Designing a minibinder for a flagellar associated protein

The target is a flagellar associated protein from the CS clade, possibly a single domain of it.

Target sequence: MMGWQMNERNVYFTDDFKVRLIKRVASDELGISDEEMESRLQQLGALLPGLESRLGKAPPKLVARLAASTGQVAVRLLALKELFPQANLSAMVNNRLGLLLDDDTAQLQAAATRLRQLLPDINVDKFVETFPLVLDVECFEMALEDAKRIMPGINVTSMLRNNPDVILSLVKGKNLIPYDQISNPWA

Starting binder sequence: QSLTYRIIVPLLIRYFNLKHAIERAKTLKSKKERKKAIKALRKARDETEALVMEYTRLYHEEQAQ

In silico complex, binder last:
Amino acid sequence: MMGWQMNERNVYFTDDFKVRLIKRVASDELGISDEEMESRLQQLGALLPGLESRLGKAPPKLVARLAASTGQVAVRLLALKELFPQANLSAMVNNRLGLLLDDDTAQLQAAATRLRQLLPDINVDKFVETFPLVLDVECFEMALEDAKRIMPGINVTSMLRNNPDVILSLVKGKNLIPYDQISNPWA
Amino acid sequence: QSLTYRIIVPLLIRYFNLKHAIERAKTLKSKKERKKAIKALRKARDETEALVMEYTRLYHEEQAQ
């Protein structure tokens, strides 16, 4: 076989069925009743409008973690509002649900500080609202350096301001290895 | 886990990231910058694919021993 292939399965379930299945798997993970799971999900929905509909696209394990941590979610939302006061938090969380639980507050504060240093001419609050994955600043900085290496005749800073999607496509995954650092197997 | 396998997975991730970057680059407004970016990204994609194929071959040789 000359290349990698990924198998895709057709999904035959309705969105409503998927949501019910996700909730049931999450409640089983926590060992709680369906009624208690629904109560916790309603608490989450009261904290952040639109969260319930977003959970229909989330891994059940993440749904379980959120339902187990409603107080932590509330504290995280307050921290995000303080760090990014111009951001729509519902939109930001819709773009990265794991933000409610991942990284501690000190890491988010350091990331916000670093992003404002890297992007002095951009409204960072709105940028993070649209692309919350850039809060993984180490990967973001690696993507910027990688873009400069790949495209040395291109103004990467201008590209980031005008068409960030090119650069941000390089941000996927935390384990990027710049290709020029990979050992030659014949050396 | 084999050292060879630990190299292949990041290379595949990079390959797909470069494919996505090429698709995003098609929306650049400047025709000159768009052509330059796509050409550079395609070159990097092809180089990454060659490394994937080489390390995949090495991995299969390791498994055959």
């Amino acid at each position: 076989m000359m290349g990698w292939q990924m198998n895709e399965r057709n999904v035959y379930f309705t969105d409503d069925f998927k949501v019910r299945l996700i909730k049931r798997v999450a409640s089983d993970e926590l060992g709680i009743s369906d009624e208690e799971m629904e109560s916790r999900l309603q608490q989450l929905g009261a904290l952040l409008p639109g969260l319930e509909s977003r959970l229909g696209k989330a891994p059940p394990k993440l749904v379980a973690r959120l339902a187990a941590s409603t107080g932590q979610v509330a504290v995280r939302l307050l921290a995000l509002k303080e760090l990014f006061p111009q951001a729509n938090l519902s939109a930001m969380v819709n773009n990265r649900l794991g933000l409610l639980l991942d990284d501690d507050t000190a890491q988010l504060q350091a990331a916000a500080t670093r992003l404002r240093q890297l992007l002095p001419d951009i409204n960072v609050d709105k940028f993070v609202e649209t692309f919350p994955l850039v809060l993984d600043v180490e990967c973001f900085e690696m993507a910027l350096e990688d873009a400069k290496r790949i495209m040395p005749g291109i103004n990467v800073t201008s590209m980031l301001r005008n068409n960030p999607d090119v650069i941000l496509s390089l941000v996927k995954g935390k384990n990027l290895i710049p290709y020029d650092q990979i050992s030659n197997p014949w050396a | 886990q084999s050292l060879t396998y630990r190299i292949i997975v990041p290379l595949l991730i990079r390959y797909f990231n470069l494919k996505h970057a090429i698709e995003r680059a098609k929306t650049l407004k400047s025709k000159k910058e768009r052509k330059k970016a796509i050409k550079a990204l395609r070159k990097a994609r092809d180089e990454t694919e060659a490394l994937v194929m080489e390390y995949t071959r090495l991995y299969h040789e390791e498994q055959a021993q």

All structures and binding outcomes here are computed predictions, not measurements.

1. Q: What is the predicted verdict on the binder mutant A25V/L28F: tighter, looser or the same? A: Looser, so we keep the starting design. Ala25 in the binder's first helix meets target Val166, and Leu28 in its loop meets target Met159 and Asn163. Both replacements are bulkier and may crowd this patch, but the mutant cannot be placed reliably enough to tell.

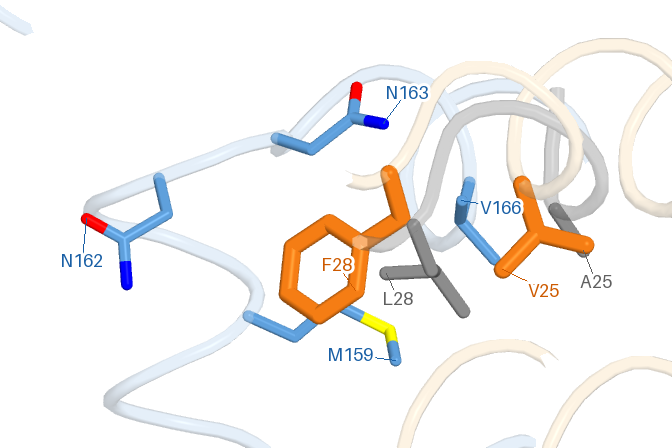
A25V/L28F near target Met159, Asn163 and Val166, with old side chains gray, new ones orange and target residues blue. Each close-up shows one of several predicted models, with close polar atoms joined by dashes; a bond that most other predictions lack is treated as absent in the text.

2. Q: Is binding predicted to improve with L12A/L51Y? A: No, it is about the same, and we move on without them. Position 12 makes no lasting contact either way. Leu51, in the second helix, only grazes target Tyr179 and Ile182, so losing that touch with tyrosine plausibly costs little.

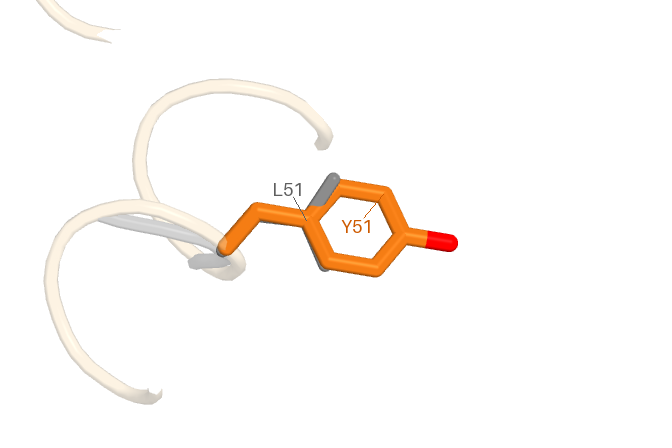
L51Y, with the old binder overlaid on the new pose.

3. Q: Is R24K/L28I predicted to improve on the best design so far? A: Yes, by a wide margin, and both mutations carry forward. Lys24 still lies against target Asp165 and Val166 but lacks arginine's salt bridge to Asp165. Ile28 keeps target Asn163 and gives up Met159, while binder Lys36 reaches target Gly153. These contacts don't explain so large a gain, and neither mutation can claim it alone.

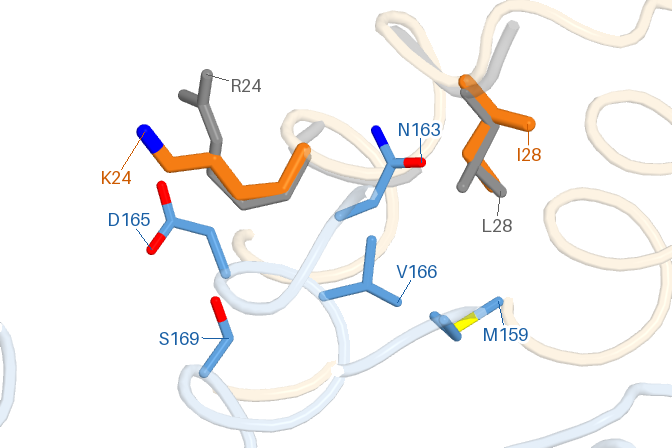
R24K/L28I near target Asn163, Asp165 and Val166.

4. Q: Would you expect P10A/I28L to destabilise the complex? A: Yes, that is the prediction, so neither is adopted. Ala10 brushes target Leu176, Ile177 and Ile182, where proline had no lasting contact. Leu28 adds target Val166 to Asn163, and binder Ile13 gains target Leu176, but binder Lys36 loses target Gly153. Extra contacts evidently need not make a better design.

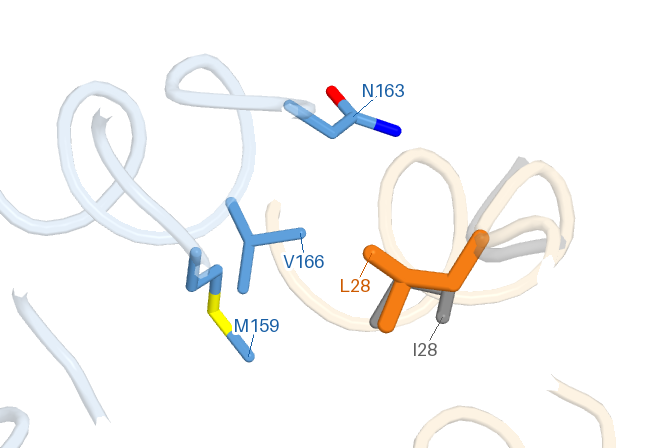
I28L near target Met159, Asn163 and Val166.

5. Q: Tighter, looser or the same: what is predicted for N17L/K24P? A: Far looser, and the mutant is dropped. Binder Asn17 hydrogen-bonds to the backbone of target Lys172; leucine can only rest against Lys172 and Leu170. Pro24 keeps target Asp165 and Val166, but proline lacks the backbone NH a helix needs. Either change could account for the shifted pose, in which binder His20 leaves target Ser169.

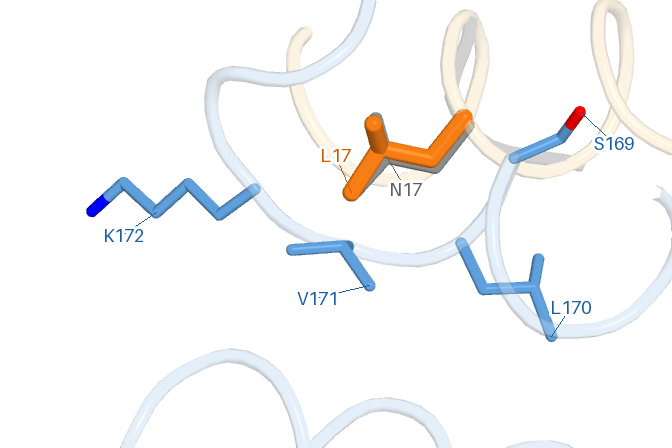
N17L near target Leu170 and Lys172, with the old binder overlaid.

6. Q: Does the modelled binder hold the target better with P10L/I13E? A: No, about the same, so nothing changes. Both first-helix positions gain partners: Leu10 meets target Ile177, and Glu13 lies against target Lys172 and hydrogen-bonds to the Gly173 backbone. The cost of stripping water from glutamate may offset its new bond.

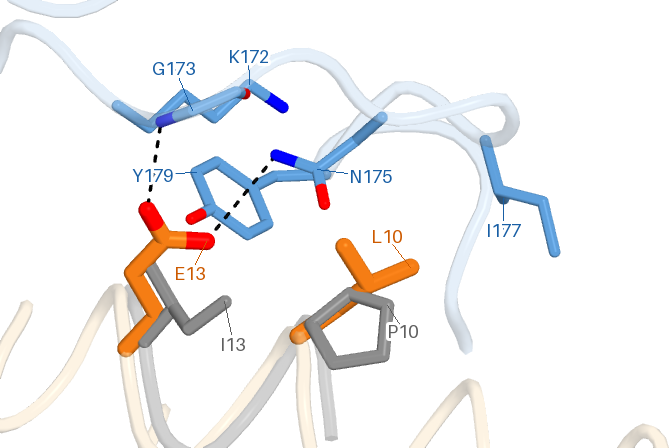
P10L/I13E near target Lys172, Gly173 and Ile177.

7. Q: Is P10L/R14N a predicted improvement on the best design so far? A: No, it is roughly equal and is set aside. Binder Arg14's salt bridge to target Asp146 disappears. In a different pose, Asn14 meets target Leu176 and Ile177, hydrogen-bonding to the latter's backbone, while Leu10 touches target Ile177 and Ile182. These contacts may compensate for the bridge.

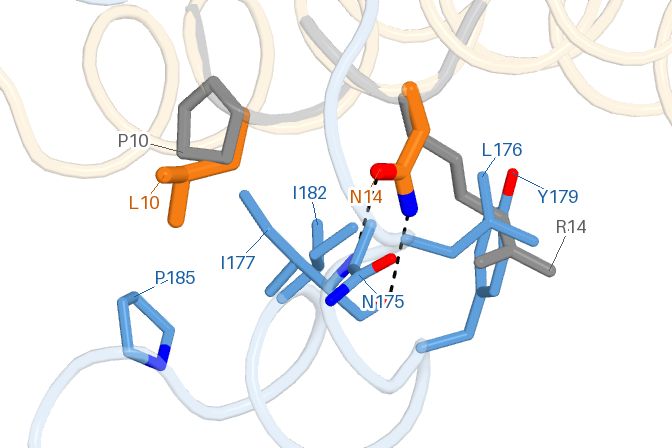
P10L/R14N near target Leu176, Ile177 and Ile182, with the old binder overlaid.

8. Q: Should we expect A40I/L51E to destabilise the complex? A: Yes, severely in the prediction, so both are discarded. Binder Ala40 sits against target Ile150 and Met151; the larger isoleucine trades Ile150 for Ile154. Glu51 loses leucine's faint touch on target Tyr179. The pose shifts, breaking binder Arg14's salt bridge and binder Thr27's hydrogen bond to target Asn163. Crowding at 40 and charge at 51 are both plausible causes.

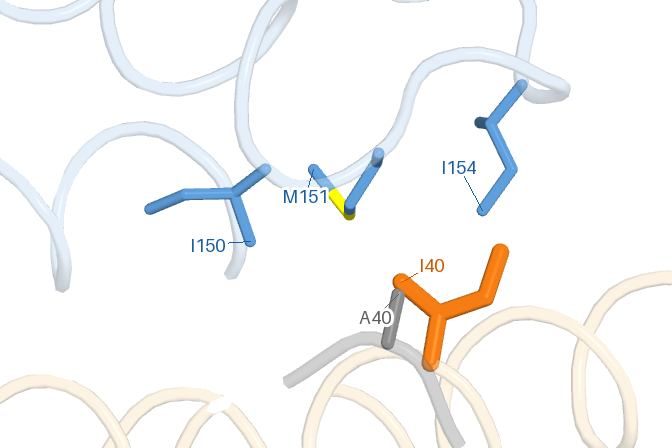
A40I near target Ile150, Met151 and Ile154.

9. Q: What is the computed verdict on P10A/R57M? A: Tighter, and it becomes the best design so far. Ala10 lightly touches target Ile177, Tyr179 and Ile182, and Met57 grazes target Trp186; neither predecessor had a firm contact. Binder Ile7 gains target Ile177 and Ile182, and binder Ile13 gains Leu176, though binder Ala25 loses Val166. Removing proline may let the first helix settle against these hydrophobic residues, but Met57 could contribute too. In hindsight, I28L looks the likelier liability in mutant 4.

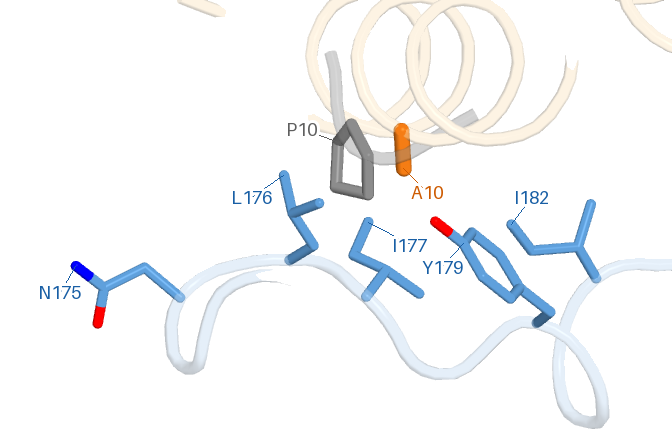
P10A near target Leu176, Ile177, Tyr179 and Ile182.

10. Q: Is the binder predicted to do better with R14Y/L18Y? A: No, worse, and we leave both behind. Arg14 loses target Asp146 and Tyr179, and Leu18 its light contact with target Ile150 and Leu170. In a different pose, Tyr14 meets target Ile177 and Pro185, while Tyr18 meets Ile182 and hydrogen-bonds to the Ser183 backbone. Two large rings may not fit the original arrangement.

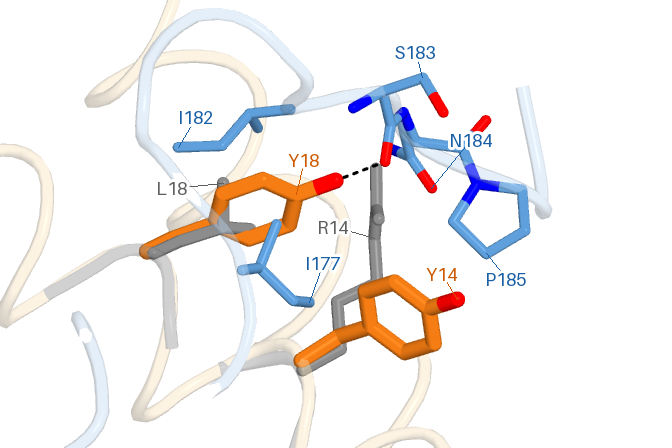
R14Y/L18Y near target Ile177, Ile182, Ser183 and Pro185, with the old binder overlaid.

11. Q: Does K24Y/Y55K improve on the best design so far in the prediction? A: No, it is a step backward and is not kept. Tyr24 retains target Asp165 and Val166. Binder Tyr55, however, covers target Ile182, Ser183 and Pro185 and hydrogen-bonds to the Ser183 backbone, and flexible, charged lysine does none of this. The pose shifts, and binder Ile7 and Leu11 lose contacts too.

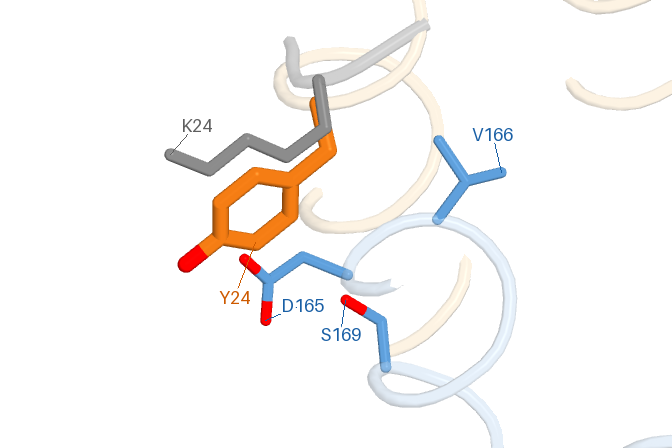
K24Y near target Asp165, Val166 and Ser169.

12. Q: Would you expect K24Y/K36E to destabilise the complex? A: No, predicted stability is about the same, and the mutant is shelved. Tyr24 again keeps lysine's partners. Glu36 rests against target Gly153 and Ile154, where lysine skimmed Pro152 and Gly153, while binder Thr27 loses its hydrogen bond. Tyrosine seems tolerated at 24, which points to Y55K as the trouble in mutant 11.

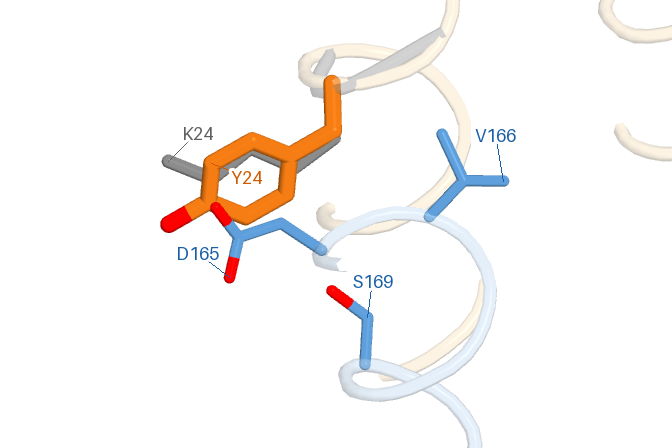
K24Y beside target Asp165, Val166 and Ser169.

13. Q: Is R6P/L11D predicted to be tighter, looser or the same? A: Looser, so both are rejected. Binder Arg6 only brushes target Ile177, while Leu11 rests on target Ile182; neither replacement holds a contact. The pose shifts, and binder Ile7 and Ile13 lose their hydrophobic partners. Aspartate is a poor match for a greasy patch, and proline may also disturb the helix.

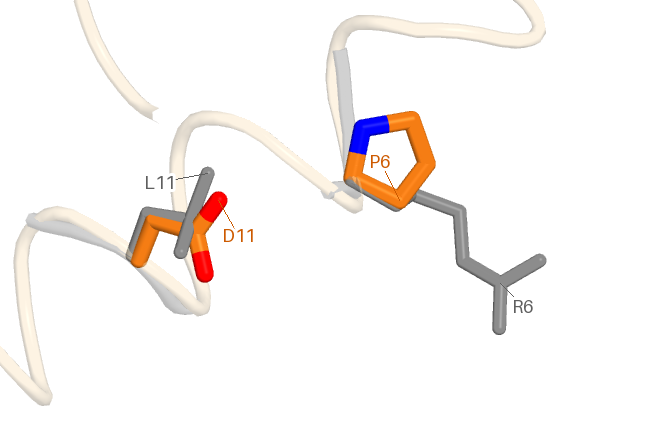
R6P/L11D, with the old binder overlaid on the new pose.

14. Q: Does predicted binding get better with A37W/E54R? A: No, it is about the same, so neither is retained. Binder Ala37 hardly reaches target Met151, whereas tryptophan spans Met151, Ile154, Met159 and Val166. However, binder Ala40 and Leu41 lose Met151, so the gain may be only a trade. Arg54 keeps glutamate's contacts with target Pro185 and Trp186, moving the hydrogen bond from Trp186 to Asn184.

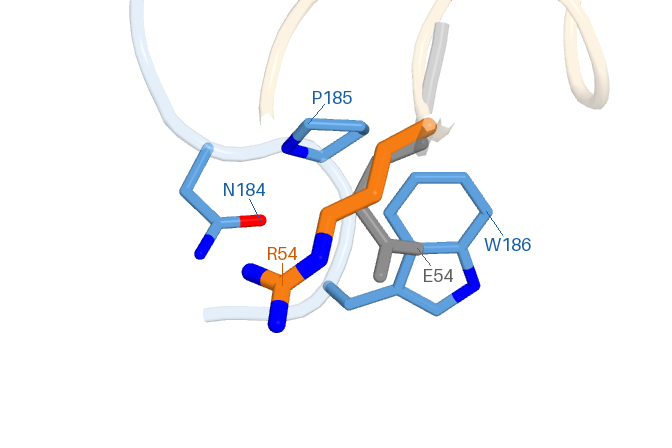
E54R near target Asn184, Pro185 and Trp186.

15. Q: Is L11A/R14E predicted to beat the best design so far? A: No, it is a step backward and goes no further. Ala11 loses target Ile182, Glu14 loses target Asp146 and Tyr179, and the binder adopts a different pose. Alanine is probably too short, and glutamate would be expected to repel Asp146, though the two effects cannot be separated.

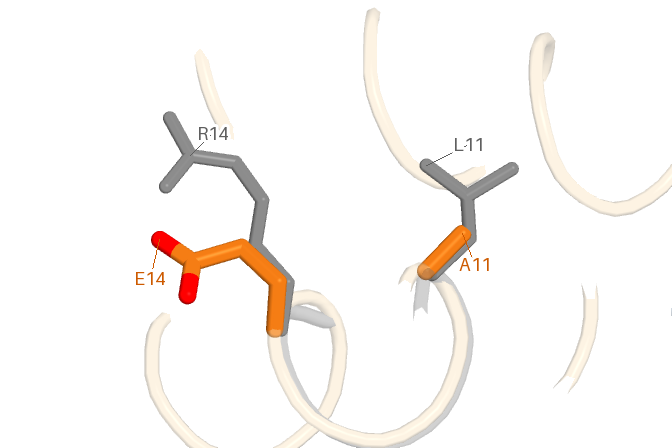
L11A/R14E, with the old binder overlaid on the new pose.

16. Q: Would you expect R6K/L51E to destabilise the complex? A: Yes, it is likely destabilised, so both are dropped. Lys6 skims target Ile177 just as arginine does. Glu51 loses leucine's contact with target Asn184, binder Glu54 leaves target Pro185 and Trp186, and binder Ile7 leaves Ile177. With tyrosine tolerated at 51 and both glutamate mutants worse, negative charge there is the likelier problem.

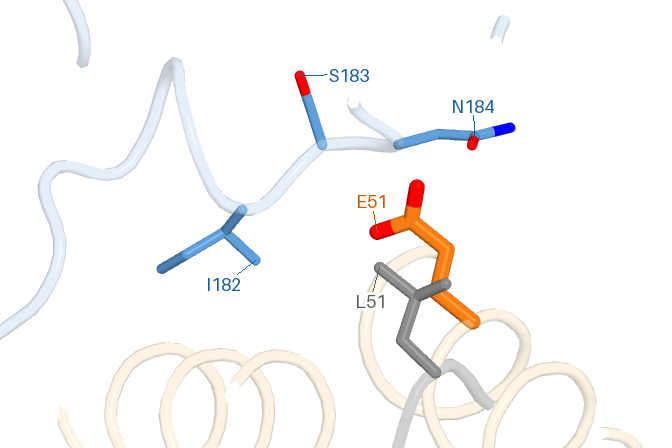
L51E near target Ile182, Ser183 and Asn184.

The best design overall is mutant 9, carrying P10A/R24K/L28I/R57M. It is predicted to bind far better than the start, with a confidently modelled interface.

Final binder sequence: QSLTYRIIVALLIRYFNLKHAIEKAKTIKSKKERKKAIKALRKARDETEALVMEYTMLYHEEQAQ

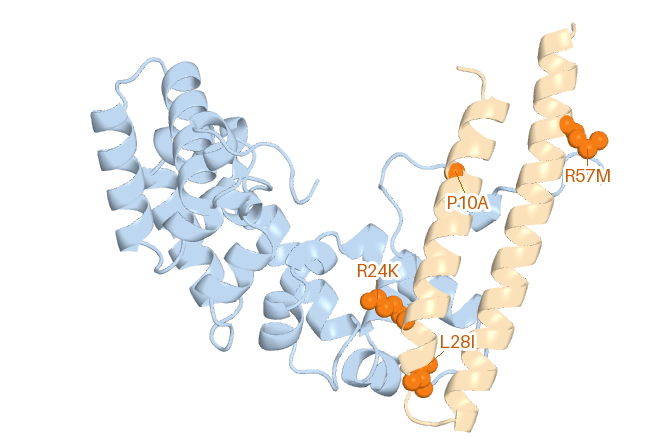
The final complex, with the target pale blue, the binder pale orange and the changed side chains as orange spheres.

So what does this target want? Since mutations come in pairs, single-position preferences are inferences. Along the binder's first helix, the predictions favor hydrophobic Ile7, Leu11 and Ile13 against target Leu176, Ile177 and Ile182, with alanine at 10. Binder Arg14 pairs with target Asp146, although asparagine holds level in another pose alongside Leu10. Near target Asn163, Asp165 and Val166, they favor binder Lys24 with Ile28 and hydrogen-bonding Thr27; no salt bridge seems necessary at 24.

On the second helix, they favor keeping small Ala40 and Ala44, with Leu41, at the hydrophobic patch of target Ile150 and Met151. Uncharged Leu51 and aromatic, hydrogen-bonding Tyr55 cover the target's tail from Ile182 to Pro185, while binder Glu54, Leu58 and Glu61 meet target Trp186, with Met57 nearby.

The changes to avoid, judging by the predictions, are proline in the first helix, added bulk at 25 with 28, at 14 with 18 or at 40, a small or acidic residue at 11, glutamate at 14 or 51, and lysine at 55.